# Shaping a helical minibinder against a GDYXXLXY domain protein

The target is a GDYXXLXY domain-containing protein from Paenochrobactrum, or possibly one domain of it.

Target sequence: MKMSAKYLYGAAVVTALLQTGVLFAGIEKRAQILRYGQDIVVQTSRVDPRDLMRGDYVILGYDFSEFAQSAVKDATDDYSGDVYVAVKKGDDGLWHMSRASIKPFDDLSADEVQIKGETVYPIWLQSGGNVRLRFGVERYYVPEGEGLAIEGELSENNITAILAVSKEGIAQIKALQNKGAKMYQEPLY

The site combines a largely hydrophobic helical stretch at the target's N-terminus with a neighbouring patch of strands and loops. The binder has 65 residues and forms two helices joined by a short turn.

Starting binder: DDDDDDDDEEEEVVEEVLKLLEAHFESNIALIKKYFSPDEAEEKIEKIEEYHRIQMLIISELASQ

In silico complex, binder last:
Amino acid sequence: MKMSAKYLYGAAVVTALLQTGVLFAGIEKRAQILRYGQDIVVQTSRVDPRDLMRGDYVILGYDFSEFAQSAVKDATDDYSGDVYVAVKKGDDGLWHMSRASIKPFDDLSADEVQIKGETVYPIWLQSGGNVRLRFGVERYYVPEGEGLAIEGELSENNITAILAVSKEGIAQIKALQNKGAKMYQEPLY
Amino acid sequence: DDDDDDDDEEEEVVEEVLKLLEAHFESNIALIKKYFSPDEAEEKIEKIEEYHRIQMLIISELASQ
């Protein structure tokens, strides 16, 4: 049985509307985090130089992305999944890790914000090593030709990030700063 | 029990629909890259690429029957 032309066009239109609708819903969710999330300021650092060859983004390292597995509350051996990191504002104006758990915190103090990360590899408590997390804020698009200069500033520890964090712990990069002055800022939609 | 004229018209329409879907796919990829960070975009692009592949196969298979 052959499908008539109008059904093929109809199916294509419906599919296109659904796909695009999903994307705009995602864009709106991102905008809500940027607009209404809790802002935190965190130190970034340079990651392996070979990543400079990727061309259109820089890679940002964070001190709270790798730490002792023993610091993760309720972790079990062979755990893969979400890890929540609570951060606090220090005297230097930068936010630093205070504690971590595999479950969302229900006892955050007024000066704490939690960020939801995901294990890069399983926790192996018997190894005595570190956990490594990704938060979805490790890469940031930069204009063509600007990556090398930014990587240089990252190596000198001159780059901080403003992250907007939802109450669920989803972080978005709101801005990058060089020595406290904004150099890139996300538009609010 | 379609005749040859119906088959030719439906193949032309199928080709136009496939072109439209390809252009739409490329537009959605550009939209993702414009509004999402690289970390967010990677998974979305993978999903959109898989849906596009499946959609193109389904449309082509139905049109050939």
């Amino acid at each position: 049985m052959k499908m008539s032309a109008k059904y093929l066009y109809g199916a294509a239109v419906v599919t296109a509307l659904l796909q695009t609708g999903v994307l705009f819903a995602g864009i709106e969710k991102r905008a809500q985090i940027l607009r209404y999330g809790q802002d935190i300021v965190v130190q970034t650092s340079r990651v392996d130089p070979r990543d400079l060859m990727r061309g259109d983004y820089v890679i940002l390292g964070y001190d709270f992305s790798e730490f002792a597995q023993s610091a993760v509350k309720d972790a079990t051996d062979d755990y893969s999944g979400d890890v929540y990191v609570a951060v606090k504002k220090g005297d230097d104006g930068l936010w630093h890790m205070s504690r971590a758990s595999i479950k969302p915190f229900d006892d955050l103090s007024a000066d704490e914000v939690q960020i939801k990360g995901e294990t890069v590899y399983p926790i192996w408590l018997q190894s005595g090593g570190n956990v490594r997390l990704r938060f979805g804020v490790e890469r940031y698009y930069v204009p063509e030709g600007e990556g090398l200069a930014i990587e240089g500033e990252l190596s000198e520890n001159n780059i901080t990030a403003i992250l907007a964090v939802s109450k669920e712990g989803i972080a978005q990069i709101k801005a990058l700063q060089n020595k406290g002055a904004k150099m890139y800022q996300e538009p609010l939609y | 029990d379609d005749d040859d004229d119906d088959d030719d018209e439906e193949e032309e329409v199928v080709e136009e629909v496939l072109k439209l879907l390809e252009a739409h796919f490329e537009s959605n990829i550009a939209l993702i890259k414009k509004y999402f960070s690289p970390d967010e975009a990677e998974e979305k692009i993978e999903k959109i690429e898989e849906y596009h592949r499946i959609q193109m196969l389904i449309i082509s298979e139905l049109a050939s029957q």

All structures and binding effects described here are computed, and none is measured.

The binder's first helix runs along the target from Tyr9 to Arg30, while the start of its second helix meets target Gly136 to Tyr141. Each candidate carries binder mutations and is compared with the baseline, the best design so far.

## The turn and the first helix

With Asp7Tyr + Phe36Ile + Ala41Leu, the binder's predicted hold on the target loosens greatly. No reliable pose emerges, so the new contacts are unknown. In the baseline, binder Phe36 rests on target Gly26 and Ile27, binder Ala41 grazes target Tyr141, and binder Asp7 has no lasting contact. Losing the flat ring or crowding the alanine's space could each disturb the turn, but this candidate cannot separate them.

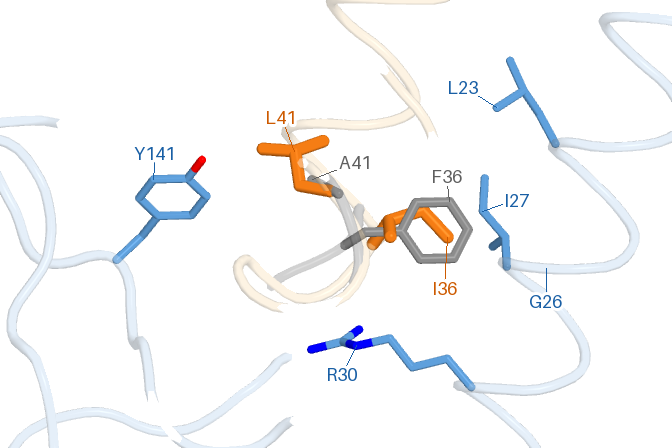
Phe36Ile and Ala41Leu near target Gly26, Ile27 and Tyr141, with old side chains in gray, new ones in orange and target residues in blue. In every panel, a dashed line is a polar contact in that particular model; the text counts only contacts that most of the models share.

If Val17Ile is made, the binder is expected to bind about equally well. The valine lies against target Tyr9, and the longer isoleucine also reaches target Leu8. This greasy surface seems to accept either branched side chain, and the baseline keeps valine.

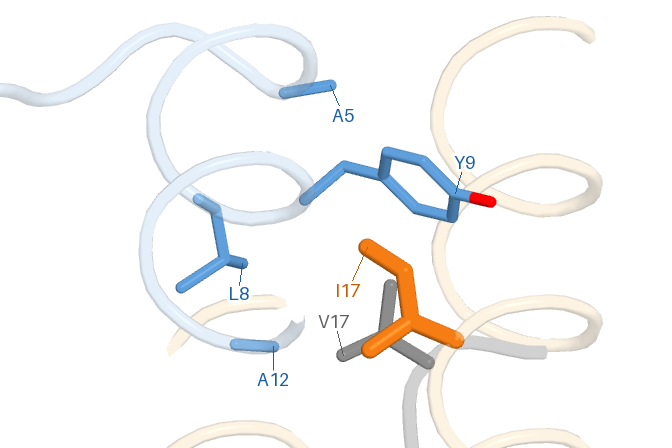
Val17Ile beside target Leu8, Tyr9 and Ala12.

## Around the turn

The modelled outcome of Glu40Gln is an improvement, and this candidate becomes the baseline. The glutamate forms a salt bridge with target Arg30 and a hydrogen bond with target Gln172. Glutamine gives up the bridge, keeps the bond to Gln172, and settles against target Gly136, hydrogen bonding to its backbone. Nearby, binder Tyr35 gains contact with target Arg30 and binder Lys33 with target Tyr141, while binder Leu31 leaves target Ile27.

An amide can donate hydrogen bonds as well as accept them, which a charged carboxylate cannot. That probably suits a spot bordered by target backbone, and it suggests that a salt bridge can be worth trading away.

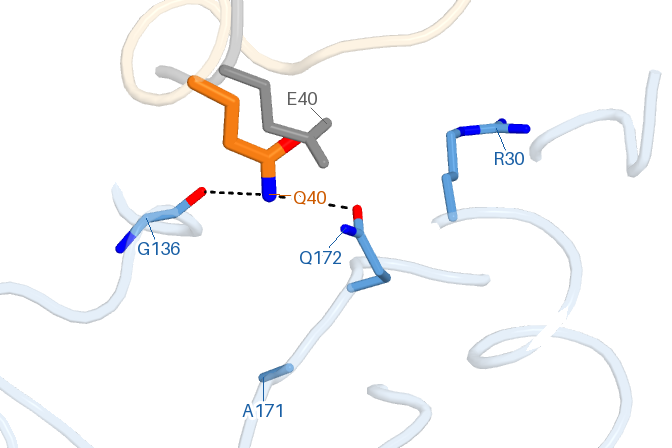
Glu40Gln among target Arg30, Gly136, Ala171 and Gln172.

Once Leu20Phe + Phe36Trp + Glu42Asp is in the sequence, predicted affinity is about unchanged. Binder Trp36 covers the same target residues as the phenylalanine, Gly26, Ile27 and Arg30, and binder Phe20 newly reaches target Ala16. The shorter Asp42, however, loses the salt bridge to target Arg139. Gains and losses may cancel, or all may be small. The baseline stands.

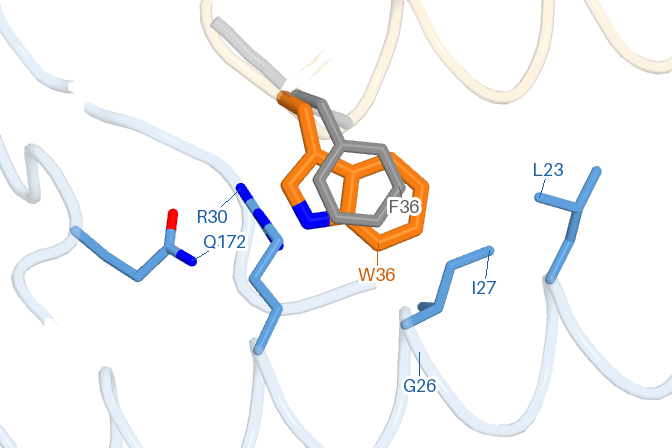
Phe36Trp against target Gly26, Ile27 and Arg30.

Computed binding after Ser37Tyr + Glu42Asp deteriorates. Binder Ser37 hydrogen bonds to the backbone of target Gly136. Tyrosine instead spreads over target Val137, Tyr140, Gln172, Ile173 and Glu186, bonding to the backbone of Ile173. Meanwhile, binder Pro38 loses target Tyr140, and Asp42 again forms no salt bridge. Since Glu42Asp is tolerated in the previous combination, suspicion falls on the tyrosine, whose bulk may displace the turn despite its added contacts.

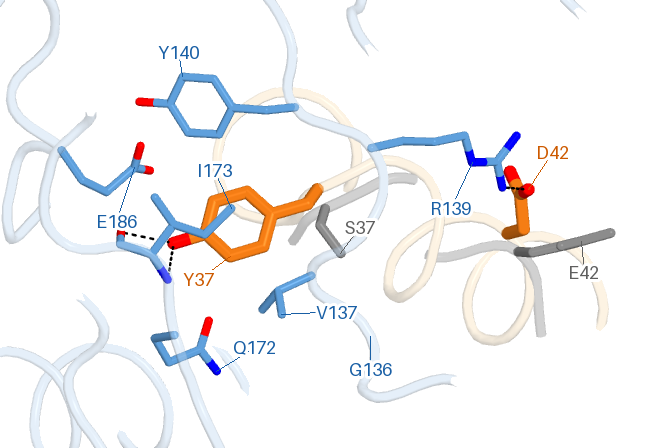
Ser37Tyr and Glu42Asp with target Gly136, Arg139, Tyr140 and Ile173.

Asn28Val + Ser37Trp + Leu62Val likely disfavors complex formation strongly, and the model cannot place the binder with confidence. In the baseline, binder Asn28 touches target Leu23, and binder Leu62 has no steady partner. A second large ring in place of Ser37 fits the idea that the turn needs a small residue there, although valine's weak preference for helices could also contribute.

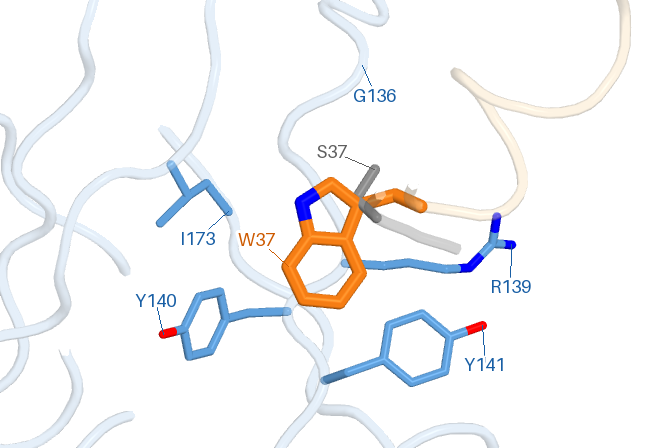
Ser37Trp near target Gly136, Arg139, Tyr140 and Tyr141.

With Leu31Trp + Gln40Glu, the modelled grip weakens sharply. Tryptophan touches target Leu23 and Phe24, just as leucine does. Glutamate restores the bridge to target Arg30 but abandons target Gly136, and the contacts that binder Lys33 and Tyr35 gained alongside glutamine disappear. Undoing a favorable mutation probably explains part of the drop, and the tryptophan's share is unresolved.

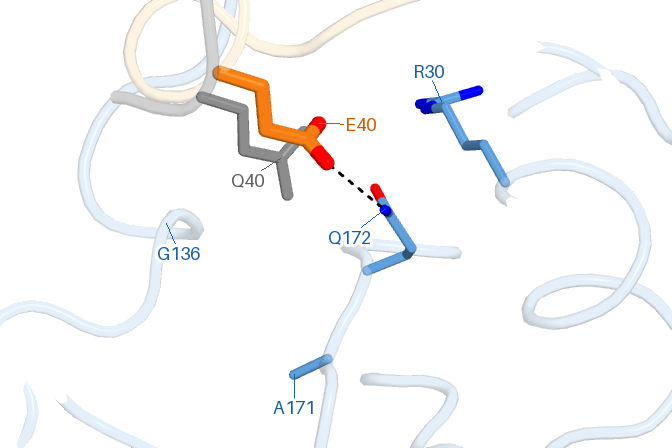
Gln40Glu among target Arg30, Gly136 and Gln172.

## Along the two helices

If Lys34Pro + Gln55Glu is made, the binder is predicted to bind worse. Binder Gln55 hydrogen bonds to target Thr15 and Gln19, whereas glutamate keeps the bond to Gln19 and only rests against Thr15. Binder Lys34 merely brushes target Glu186, but proline lacks the backbone NH that a helix uses and may distort the approach to the turn. Binder Ile32 and Gln40 do lose packing, and new contacts elsewhere apparently fail to compensate.

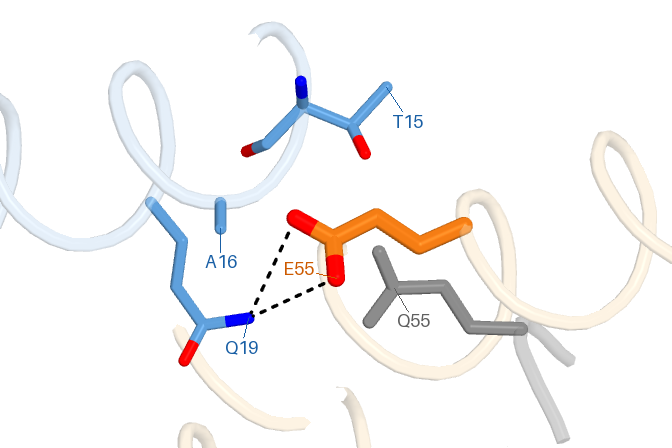
Gln55Glu facing target Thr15, Ala16 and Gln19.

For Asp6Glu + Val17Ile + Lys19Pro, the computed outcome is better engagement, and all three mutations enter the baseline. Binder positions 6 and 19 have no steady target contact before or after, and position 17 shifts from target Leu8 to Tyr9. Binder Val13 gains target Leu8, Glu16 gains Tyr9 and Ile59 gains Ala11, while His24 loses its bond to the backbone of target Ala16.

Val17Ile alone is neutral on the starting design, and these contacts do not clearly explain the gain. Proline might adjust the helix's path, but it is never tested alone.

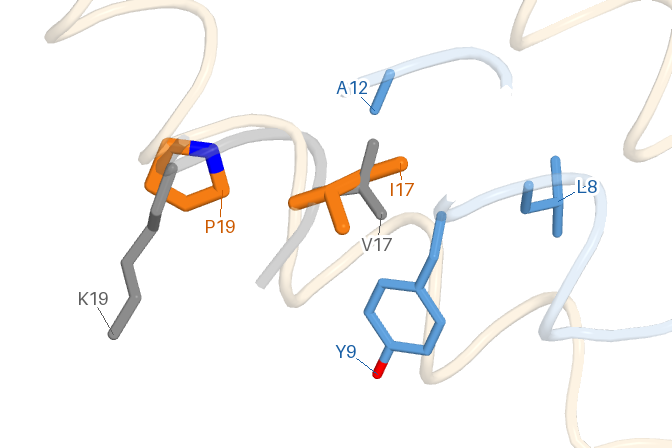
Val17Ile and Lys19Pro, with target Leu8, Tyr9 and Ala12.

Once Asp7Glu + Tyr51Arg + Gln55Glu is present, expected affinity is lower. Binder position 7 stays clear of the target, and Arg51 lies on target Gln19 as the tyrosine does. Glu55 loses the hydrogen bonds to target Thr15 and Gln19, and binder Val14, Glu16 and Ile59 lose packing near the target's N-terminus. Both candidates containing Gln55Glu fall behind, which hints that this neutral polar patch prefers an amide to a charge.

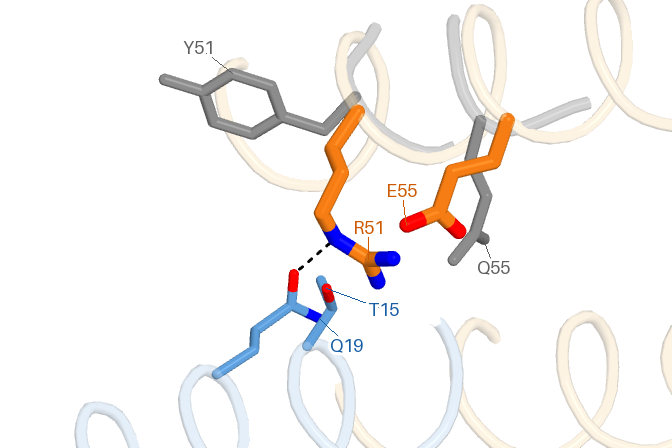
Gln55Glu and Tyr51Arg beside target Thr15 and Gln19, with the old binder laid onto the new pose.

Predicted binding after Glu10Ile + Val13Ala + Gln55Asn declines. Binder Ile10 keeps target Leu8 but loses Ser4, and the small Ala13 keeps target Tyr9 but loses Leu8. The shorter Asn55 bonds to target Gln19 but no longer to Thr15. Binder Val14 and Leu21 also lose their packing. Reduced reach at positions 13 and 55 is a plausible cause, though no mutation is isolated.

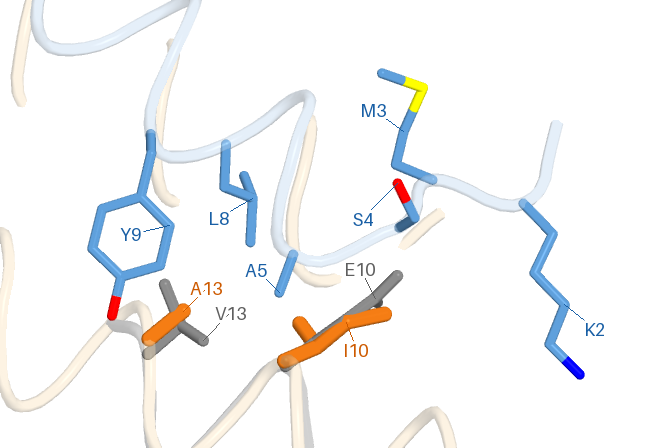
Glu10Ile and Val13Ala against target Ser4, Leu8 and Tyr9.

## The flanks of the interface and the loop

Lys33Arg likely leaves complex formation about the same. Either side chain only skims target Tyr141, and binder Pro38 loses contact with target Tyr140 at no evident cost. Exchanging one long positive residue for another seems to matter little here, and the baseline keeps lysine.

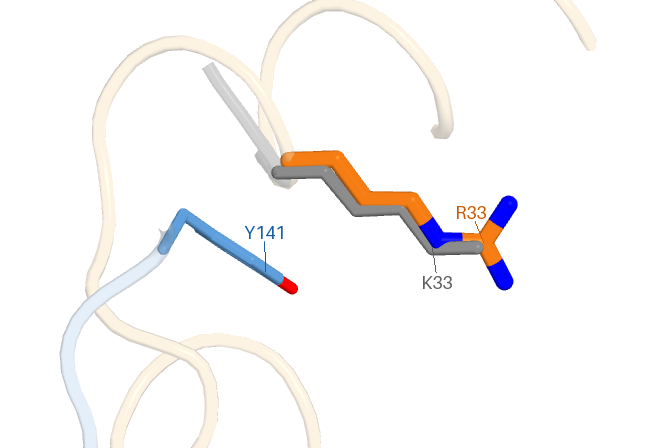
Lys33Arg next to target Tyr141.

With Asp8Gln, the binder's computed hold is essentially unchanged. Neither residue makes a steady contact, so removing this charge from the binder's acidic N-terminal stretch probably goes unnoticed by the target. The mutation is not kept.

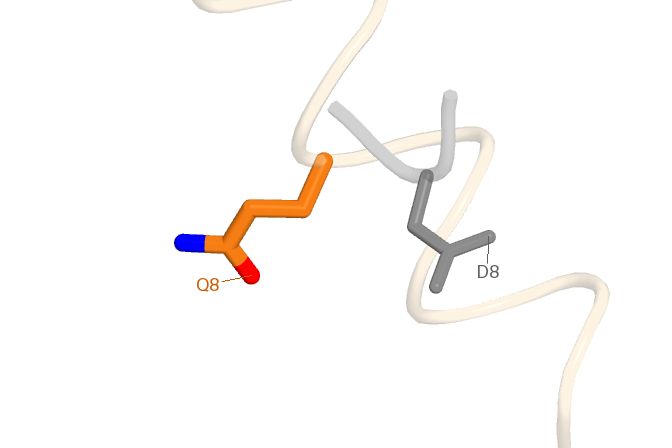
Asp8Gln, with the old binder laid onto the new pose and no target residue close enough to draw.

If Glu10Ile + Ile48Ala is made, the binder is expected to bind better, and the pair joins the baseline. Binder Ile10 keeps the glutamate's contacts with target Ser4 and Leu8 and adds Ala5. Ala48 gives up a marginal touch on target Gln19, and binder Ile59 moves from target Ala11 to Leu8.

A hydrophobic side chain plausibly suits this uncharged surface better than a carboxylate. The earlier loss with Glu10Ile may then reflect its companion mutations, although Ile48Ala could deserve some or all of the credit here.

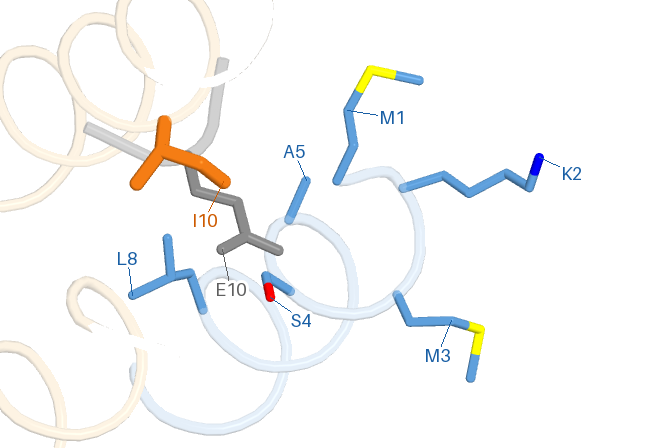
Glu10Ile against target Ser4, Ala5 and Leu8.

The predicted outcome of Glu16Ala + Phe36Tyr is a large loss. Alanine forfeits both the packing and the hydrogen bond that binder Glu16 makes with target Tyr9. Binder Tyr36 stays on target Gly26 and Ile27 and bonds to the backbone of Leu23 and Ile27, but it loses Arg30. Binder Ile10 also loses target Leu8. Tryptophan is tolerated at position 36 in an earlier combination, so size alone is an unlikely cause. The hydroxyl may reposition the ring, or the missing glutamate may dominate.

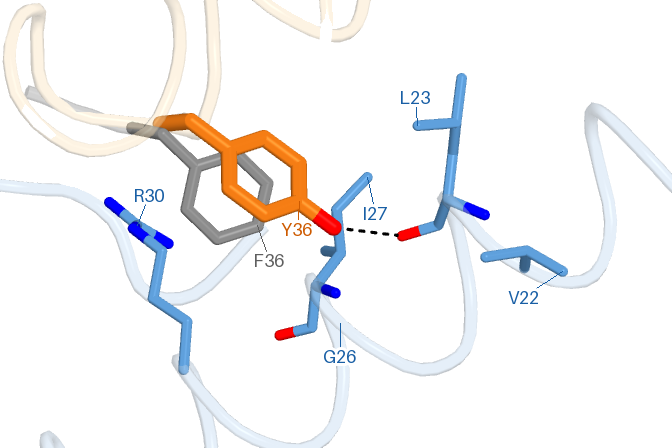
Phe36Tyr among target Leu23, Gly26, Ile27 and Arg30.

## What the target wants

The best design carries Asp6Glu + Glu10Ile + Val17Ile + Lys19Pro + Glu40Gln + Ile48Ala. It is predicted to bind far better than the starting binder, with a confidently modelled interface.

Final binder: DDDDDEDDEIEEVVEEILPLLEAHFESNIALIKKYFSPDQAEEKIEKAEEYHRIQMLIISELASQ

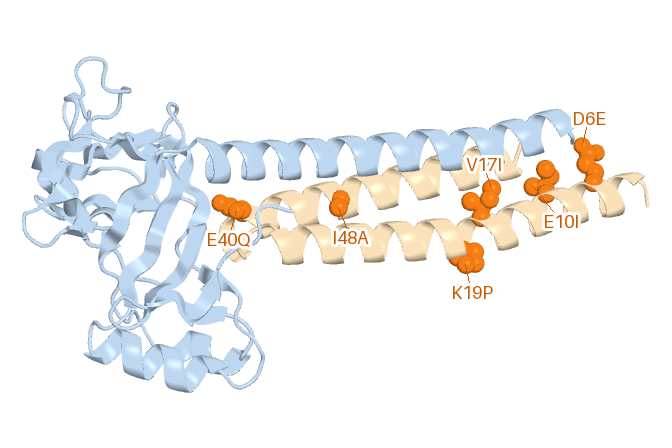
The whole final complex, with the target pale blue, the binder pale orange and side chains that differ from the start as orange spheres.

Along the target's N-terminal helix, the predictions favor hydrophobic cover. Binder Ile10, Val13, Val14, Ile17, Leu21, Ile59 and Leu62 together enclose the surface around target Leu8, Tyr9 and Ala12. Polar binder residues belong where they find partners: Glu16 at target Tyr9, His24 at Thr20, and a neutral, full-length Gln55 at Thr15.

At the turn, they favor binder Tyr35 and Phe36 over target Gly26, Ile27 and Arg30, a small Ser37 at target Gly136, and Pro38 against the target's tyrosine-rich strands. Binder Asp39 and Glu42 pair with target Arg139. The clearest single preference is for glutamine over glutamate at binder position 40, where it bonds to target backbone.

The predictions argue against large rings at binder position 37, acids at 40 or 55, shortened side chains at 13, 16 or 55, and isoleucine or tyrosine at 36. Except for position 40, these warnings come from combined mutations and remain tentative.